# A nanobody against a Nocardia YbaB/EbfC protein

The starting design was a 121-residue nanobody, modelled across a helix, a strand surface and an arginine-bearing loop of its target, a YbaB/EbfC DNA-binding family protein from Nocardia. All structures and changes in binding described here were predicted, not measured.

Target sequence: MDDFAKAVTDFQAKMADLTRIQEERTQLVGVGTASRRRVRVTVNADGIAVDITFAGDIGALGFAEIAAAVTEASRAAVLDVAGKSTALMGATILEQQAPPPMDDLLATIRGLRDQLG

Starting nanobody: QVQLVESGGGLVQPGGSLRLSCAASGFPFHLTMMNWVRQPPGKGLEWVSDILAGSGRTTYVDSVEGRFTIIRDNDKKMVYLQMTSLKTEDTAVYYCAKDPFKGAERDIDHEGQGTQVTVSS

Folding the sequences together gives this model.
Amino acid sequence: MDDFAKAVTDFQAKMADLTRIQEERTQLVGVGTASRRRVRVTVNADGIAVDITFAGDIGALGFAEIAAAVTEASRAAVLDVAGKSTALMGATILEQQAPPPMDDLLATIRGLRDQLG
Amino acid sequence: QVQLVESGGGLVQPGGSLRLSCAASGFPFHLTMMNWVRQPPGKGLEWVSDILAGSGRTTYVDSVEGRFTIIRDNDKKMVYLQMTSLKTEDTAVYYCAKDPFKGAERDIDHEGQGTQVTVSS
């Protein structure tokens, strides 16, 4: 009973931490630029553009060049938010928690199975 | 408050090297794109380099590519500019800036006093 209750409590605490980290991750944004900083794209954690801005000399470009620059900046923004997301998960999880010992988990599973038996 | 404090400038001969430092505080540095800009004597501000927070991707103005390296240290909240093969045209006051490309504004936005780099025989 005490071993089972501890395993359930430990699992619930890990799930709460993962939920918190996921919520922080969804608030991140990524930034990308292209065409010598004439195009800037900001994306949310899902890679959806939330802002696009242009520098004053953007009018020197043709439409095809602007489209290519927006595409490039968007890709860079997605890579940027992915990098921020990876750093958040790595720094937070590794510093705050270790996975439970496998032997303790397996013993809990065996005890639950015997109880159902 | 946002604070950016540049250091490491000085007098150097052509072909020499310097490393500039920028200490940052007052904003979420690990989420912020950082830049170096410079102001040559009698001229306006020029963008030199940037580094993205998440991917670490760097870009440079053509005139310094291959000679300058921008580096960030999120733990210490520092940005560096490693300059090599310095030329007289690199003489300027150097500033670090967080995200100087704001909205539709054309001016480069900087916060600190800058650090003087003089390349002269």

Numbering runs sequentially along each chain, without an antibody scheme. Along the target's helix, binder Leu31 lay against Lys84, binder Leu52, Gly54 and Ser55 gathered around Asp80, and binder Arg57 paired with Glu72. Elsewhere, the binder's Asp62, Asp50 and Asp99 formed salt bridges with the target's Arg36, Arg37 and Arg40, respectively. Each round mutated the best design so far, called the baseline.

## The helix from Glu72 to Lys84

Round 1 combined L31E and R57F, and was computed to be unfavorable. Binder Leu31 had packed on target Lys84 and made a backbone hydrogen bond with it, while binder Arg57 had reached target Glu72 and Ala76. Glutamate might seem a natural partner for lysine, but the variant had no reliable pose in which to check that pairing.

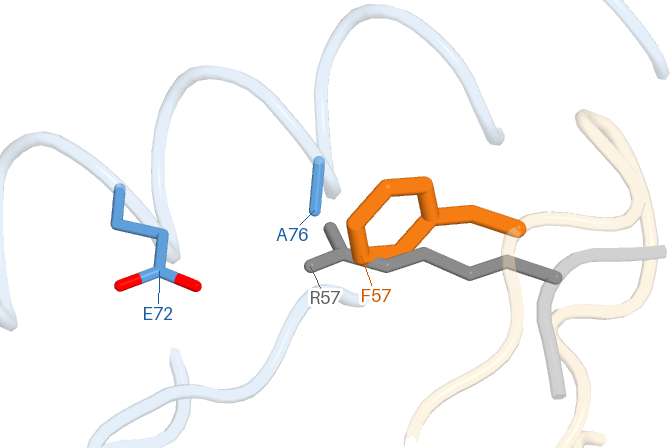
R57F near target Glu72 and Ala76, with the old side chain gray, the new one orange and target residues blue. Dashes in these pictures mark polar contacts in a single prediction; some don't hold up in repeat predictions, and the text doesn't count them.

In round 2, A53Y with G54Q was predicted to destabilize the complex. Binder Ala53 had only grazed target Asp80 and Lys84, and Gly54 had made a backbone hydrogen bond to that aspartate. Two larger side chains may have crowded the helix, though their placement was uncertain.

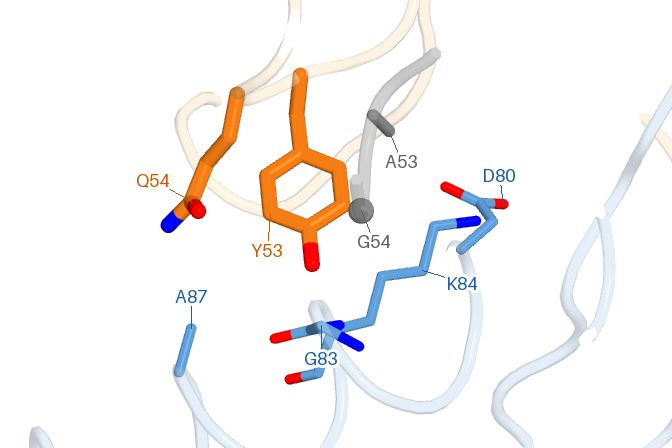
A53Y and G54Q beside target Asp80, Gly83, Lys84 and Ala87.

Round 3 introduced S55R and R57K, and the variant was predicted to bind more weakly. Binder Ser55 had rested on target Leu79, with a backbone hydrogen bond to target Asp80. Both new residues were positive, nominally suiting this acidic stretch, yet no dependable pose emerged. Matching charge was apparently not enough.

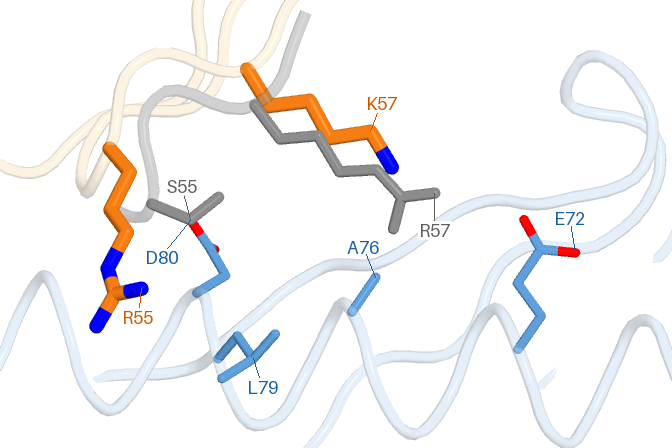
S55R and R57K with target Glu72, Ala76, Leu79 and Asp80.

G54N and P100A, in round 4, were far inferior by the score. Binder Gly54 had bonded to target Asp80, whereas binder Pro100 had scarcely met target Arg37. Glycine permits unusual backbone angles and proline restricts them, so either replacement could have reshaped a loop; the new contacts could not be established.

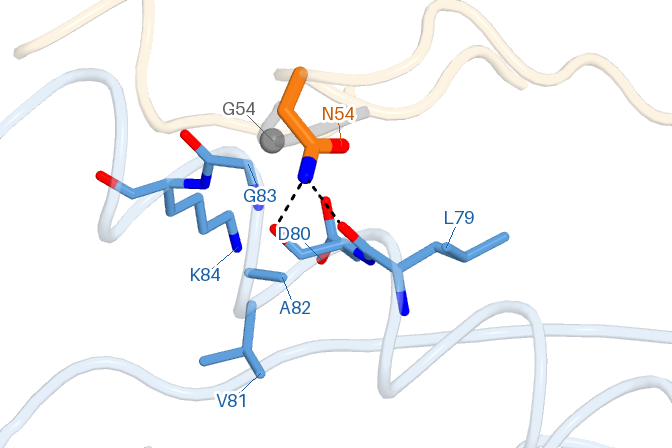
G54N against the target stretch from Leu79 to Lys84.

Round 5 paired R57D with F101Q and was predicted to stabilize the complex, so both entered the baseline. Binder position 57 gave up target Glu72 and Ala76, and position 101 lost its packing on target Arg40 and Ala55. Neither new side chain found a steady partner. Binder Ser55 gained packing on target Asp80, but the contacts do not readily explain the improvement.

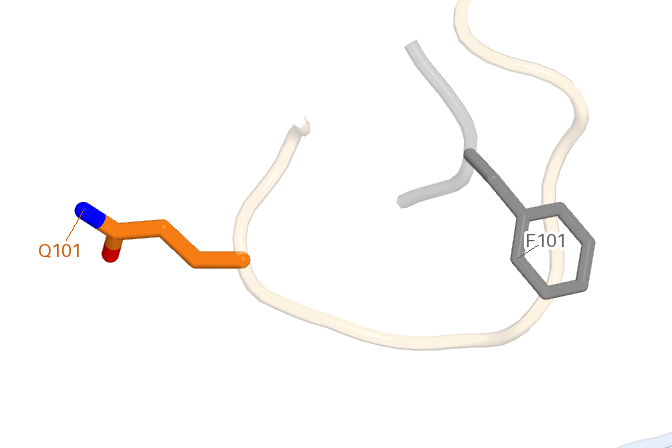
F101Q, with the old binder laid onto the new pose and no target residue near enough to draw.

Round 6 tried L31R and S55R, which were computed to be strongly unfavorable. Binder Leu31 had lain on target Lys84, and binder Ser55 on target Leu79 and Asp80. The variant could not be placed with confidence, leaving charge repulsion near the lysine and excess bulk at position 55 as possible causes.

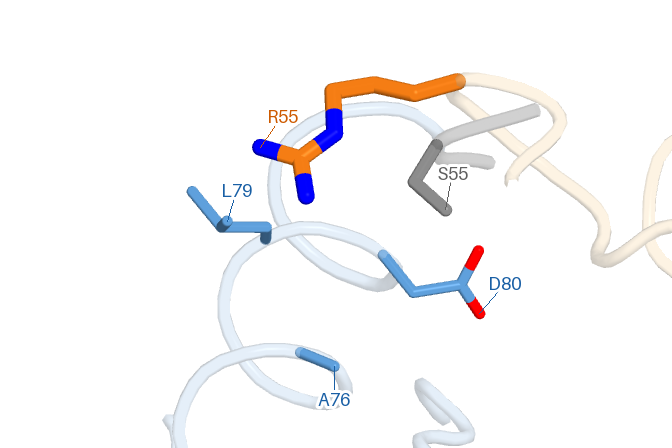
S55R near target Ala76, Leu79 and Asp80, with the variant laid onto the earlier pose.

## The arginine patch, the strands and the neighboring helix

With N35E and D57R, the round 7 variant was predicted to bind more tightly and became the baseline. Binder Asn35 had by then only brushed target Arg37; glutamate packed against it and supplied the negative charge for a salt bridge. The restored binder Arg57 regained target Glu72 and Ala76 and hydrogen-bonded to the backbone of target Thr33. The pose also shifted, bringing binder Met33 onto that threonine and costing binder Ser55 its packing on target Asp80. Either mutation could have driven the gain.

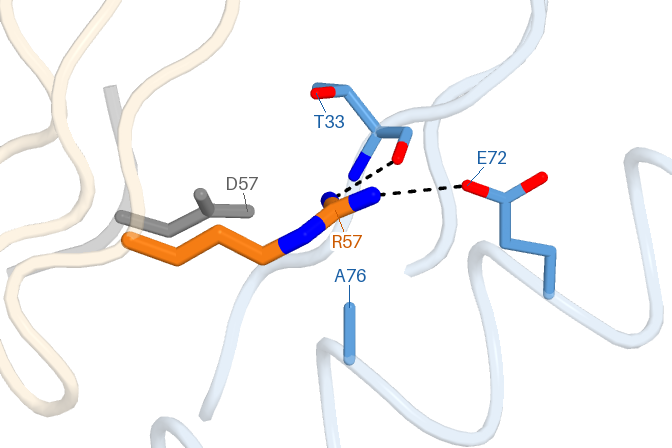
D57R with target Thr33, Glu72 and Ala76.

Round 8, L52N with A53G, was inferior by the score. Binder Leu52 had packed on target Val31 and Asp80; asparagine kept the latter contact and traded the former for a hydrogen bond to the valine's backbone. Binder position 53 lost a faint contact with target Lys84. Reduced nonpolar packing together with a more flexible loop may have outweighed the new bond.

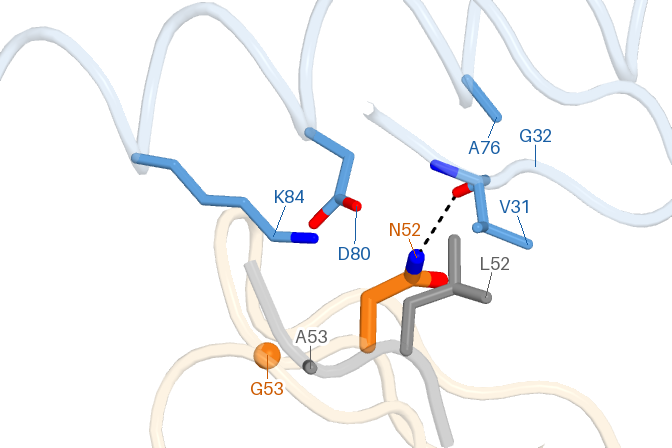
L52N and A53G among target Val31, Gly32, Ala76, Asp80 and Lys84.

In round 9, D99E and P100Y were predicted to destabilize the complex greatly. Binder Glu99 kept the salt bridge to target Arg40 and added packing, while Tyr100, like the proline before it, hardly reached that arginine. These contacts do not account for so large a loss.

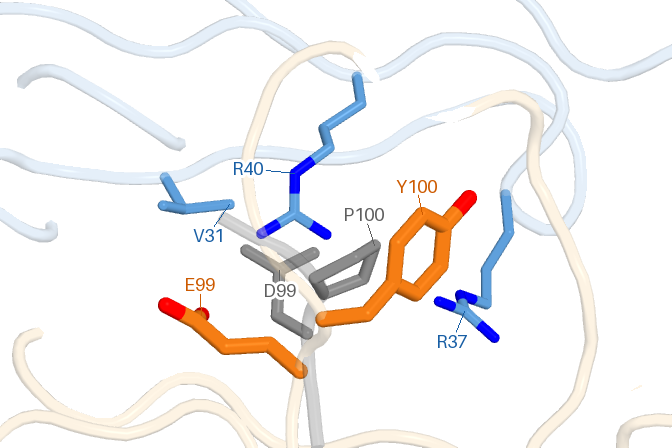
D99E and P100Y near target Val31, Arg37 and Arg40.

Round 10 brought L31E and S55N, and the variant was predicted to bind much more weakly. In the baseline, binder Leu31 lay against both Leu28 and Lys84 of the target. A carboxylate would plausibly suit that leucine and the lysine's hydrocarbon stem poorly. However, no trustworthy pose was found, and asparagine could also have disturbed the fit at target Asp80.

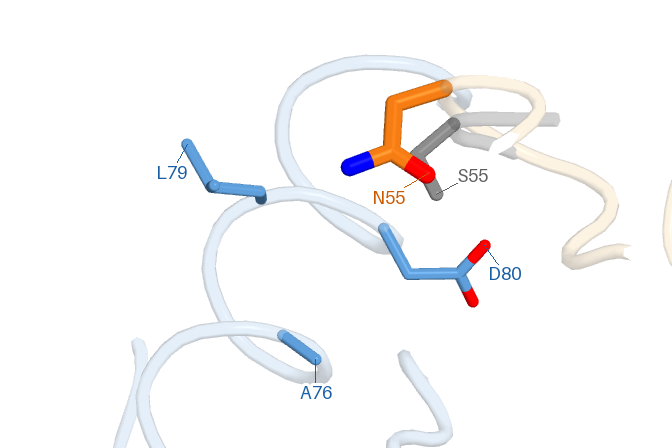
S55N beside target Ala76, Leu79 and Asp80.

S55N and R57K, in round 11, were computed to be unfavorable. Binder Asn55 stayed on target Leu79 but lost the backbone hydrogen bond to target Asp80. Binder Lys57 only skimmed target Thr33, Glu72 and Ala76, all of which arginine had engaged. Even these conservative replacements failed to preserve the modelled polar bonds.

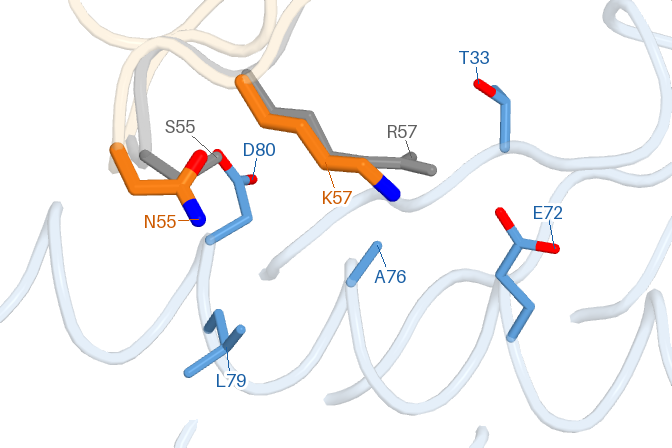
S55N and R57K with target Thr33, Glu72, Ala76, Leu79 and Asp80.

Round 12 combined L31G with L52R and was far inferior by the score. Glycine removed the side chain that had covered target Leu28 and Lys84, while arginine put a long, charged group where leucine had met target Val31 and Asp80. Both packing sites may have suffered, although the resulting arrangement was unresolved.

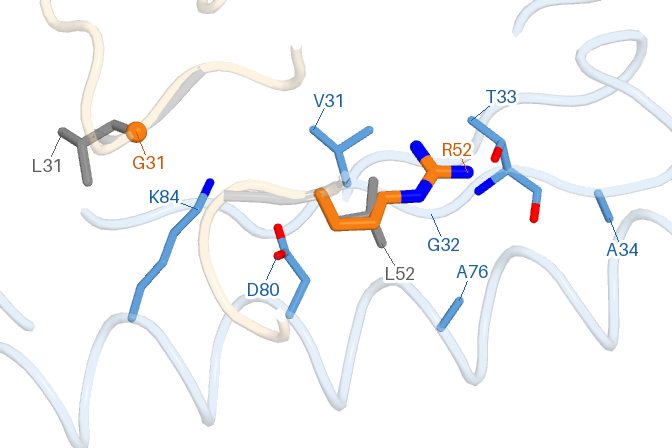
L31G and L52R laid onto the earlier pose, near target Val31, Thr33, Asp80 and Lys84.

In round 13, L52N and P100S left predicted binding about the same, and the baseline stayed. Binder Asn52 again bonded to the backbone of target Val31, and binder Ser100 had no lasting contact. Binder Ala104 gained a backbone hydrogen bond to target Thr53 and packing on target Phe54 and Ala55. A wider footprint thus brought no net computed benefit.

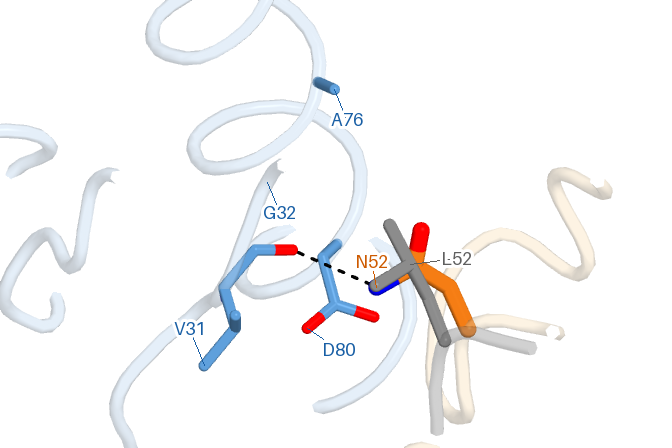
L52N with target Val31, Gly32, Ala76 and Asp80.

Round 14, E35N with L52N, was computed to be roughly neutral and was not kept. Binder Asn35 held target Arg37 by a hydrogen bond in place of the salt bridge, and Asn52 behaved as before. Binder Met33 gained packing on target Val31, while binder Ser55 lost its bond to target Asp80 and binder Arg106 left target Arg37. Asn52 had now appeared in two neutral variants, suggesting, without proving, that A53G contributed to the loss in round 8.

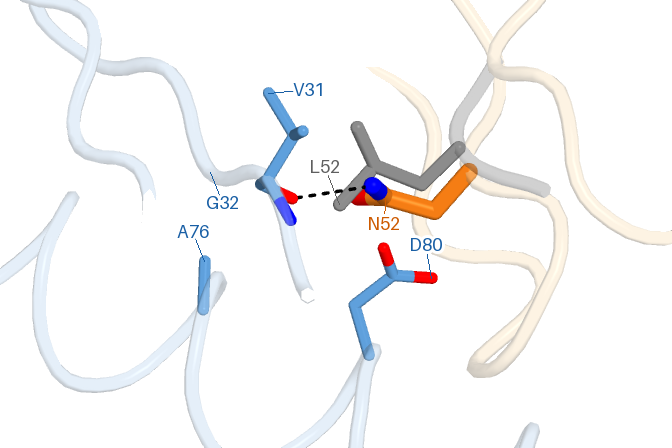
L52N amid target Val31, Gly32, Ala76 and Asp80.

## Around Glu72, Arg40 and Asp80

Round 15 introduced R57E and P100E, which were predicted to stabilize the complex and were carried forward. Binder Glu57 surrendered arginine's contacts with target Thr33 and Ala76 and sat near target Glu72, now a like charge. Binder Glu100 had no steady partner, though binder Arg106 gained a hydrogen bond to the backbone of target Arg37. The local contacts explain this poorly. One possibility is that a more negative binder better complemented the target's arginine patch at a distance.

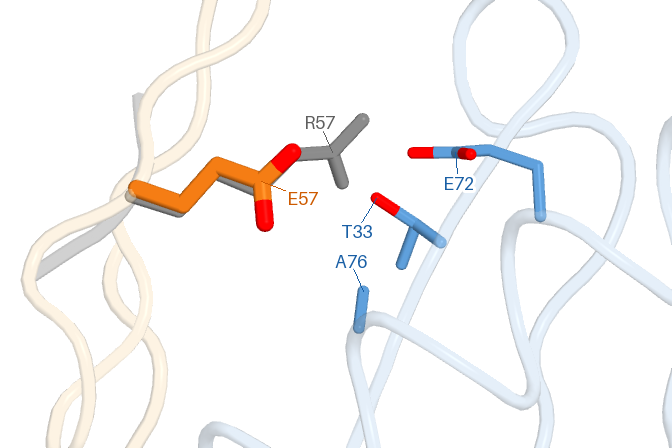
R57E near target Thr33, Glu72 and Ala76.

D99Q and D107W, in round 16, were computed to be highly unfavorable. Binder Asp99 had formed a salt bridge with target Arg40, and binder Asp107 a backbone hydrogen bond with target Arg37. Removing two acids beside these arginines probably reduced the attraction, but there was no reliable pose to confirm it.

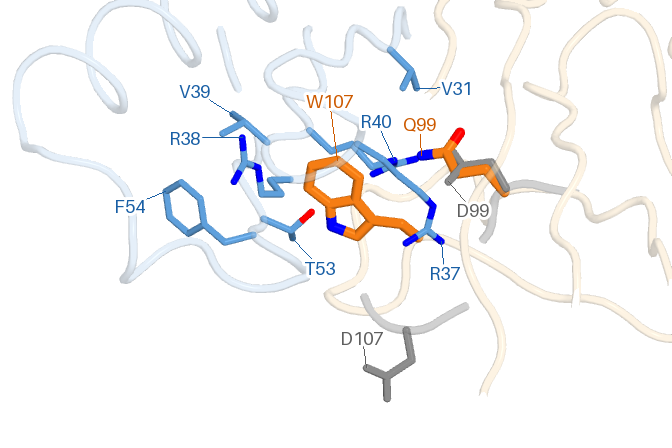
D99Q and D107W laid onto the earlier pose, near target Arg37, Arg40, Thr53 and Phe54.

The round 17 variant, carrying G54R and S55L, was predicted to bind far more weakly. Both original binder residues had made backbone hydrogen bonds to target Asp80. The new geometry was uncertain, but such a close backbone approach may leave little room for large side chains.

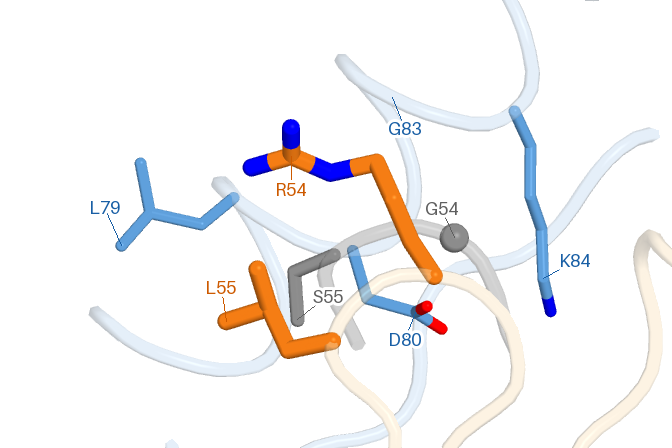
G54R and S55L beside target Leu79, Asp80, Gly83 and Lys84.

Round 18 tested L52K with S55T and was predicted to destabilize the complex markedly. Lysine brought a charge to where binder Leu52 had met target Val31, and threonine added a branch where binder Ser55 had met target Leu79. Either could have spoiled the fit, and no convincing pose distinguished them.

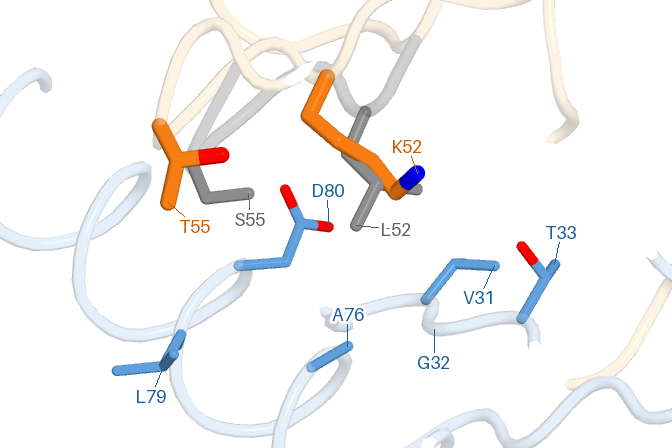
L52K and S55T with target Val31, Thr33, Ala76, Leu79 and Asp80.

In round 19, E57D and I108T were far inferior by the score. Binder Asp57 no longer sat close to target Glu72, and binder Thr108 lost isoleucine's glancing contact with target Arg37. The binder's Glu35, Trp47 and Leu52 also lost packing on the target's Arg37, Arg36 and Val31, respectively, suggesting a loosening well beyond the mutated sites.

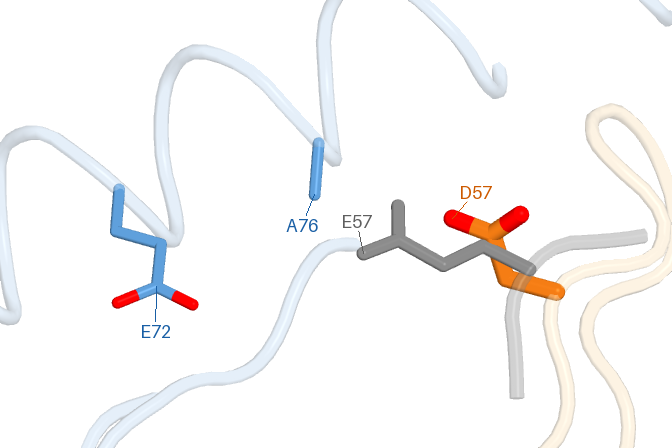
E57D near target Glu72 and Ala76.

## The interface as a whole

The best design was the round 15 variant, which differed from the start by N35E, R57E, P100E and F101Q. It was predicted to bind far more tightly than the starting nanobody, and its interface was modelled with moderate confidence.

Final nanobody: QVQLVESGGGLVQPGGSLRLSCAASGFPFHLTMMEWVRQPPGKGLEWVSDILAGSGETTYVDSVEGRFTIIRDNDKKMVYLQMTSLKTEDTAVYYCAKDEQKGAERDIDHEGQGTQVTVSS

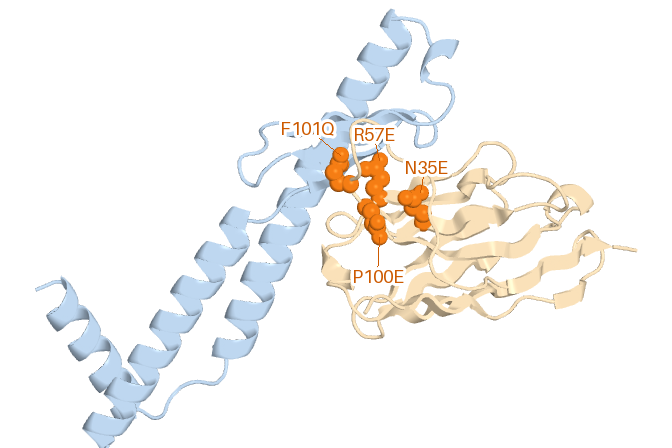
The final complex, with the target pale blue, the binder pale orange and side chains that differ from the start as orange spheres.

Along the target's helix and adjoining strand, the predictions favor nonpolar packing and a compact turn. That means binder Leu31 on target Lys84, binder Met33 and Leu52 on target Val31, and small residues, Gly54 and Ser55, making backbone hydrogen bonds to target Asp80. Asparagine was sometimes tolerated at binder position 52.

At the target's Arg36, Arg37 and Arg40, the predictions favor acidic partners, supplied by binder Asp62, Glu35 and Asp99, although a variant with Asn35 fared about as well. The binder's Trp47, Gln101 and Arg106 added packing there, and its Asp107 a backbone hydrogen bond. Glutamates at binder positions 57 and 100 were favored together, but position 57 showed no simple charge preference.

The predictions argue against charge or glycine at binder position 31, positive charge at 52, larger residues at 54 or 55, and replacing Asp99. Because every round changed two residues, these preferences rest on recurring patterns and do not isolate the effect of any single mutation.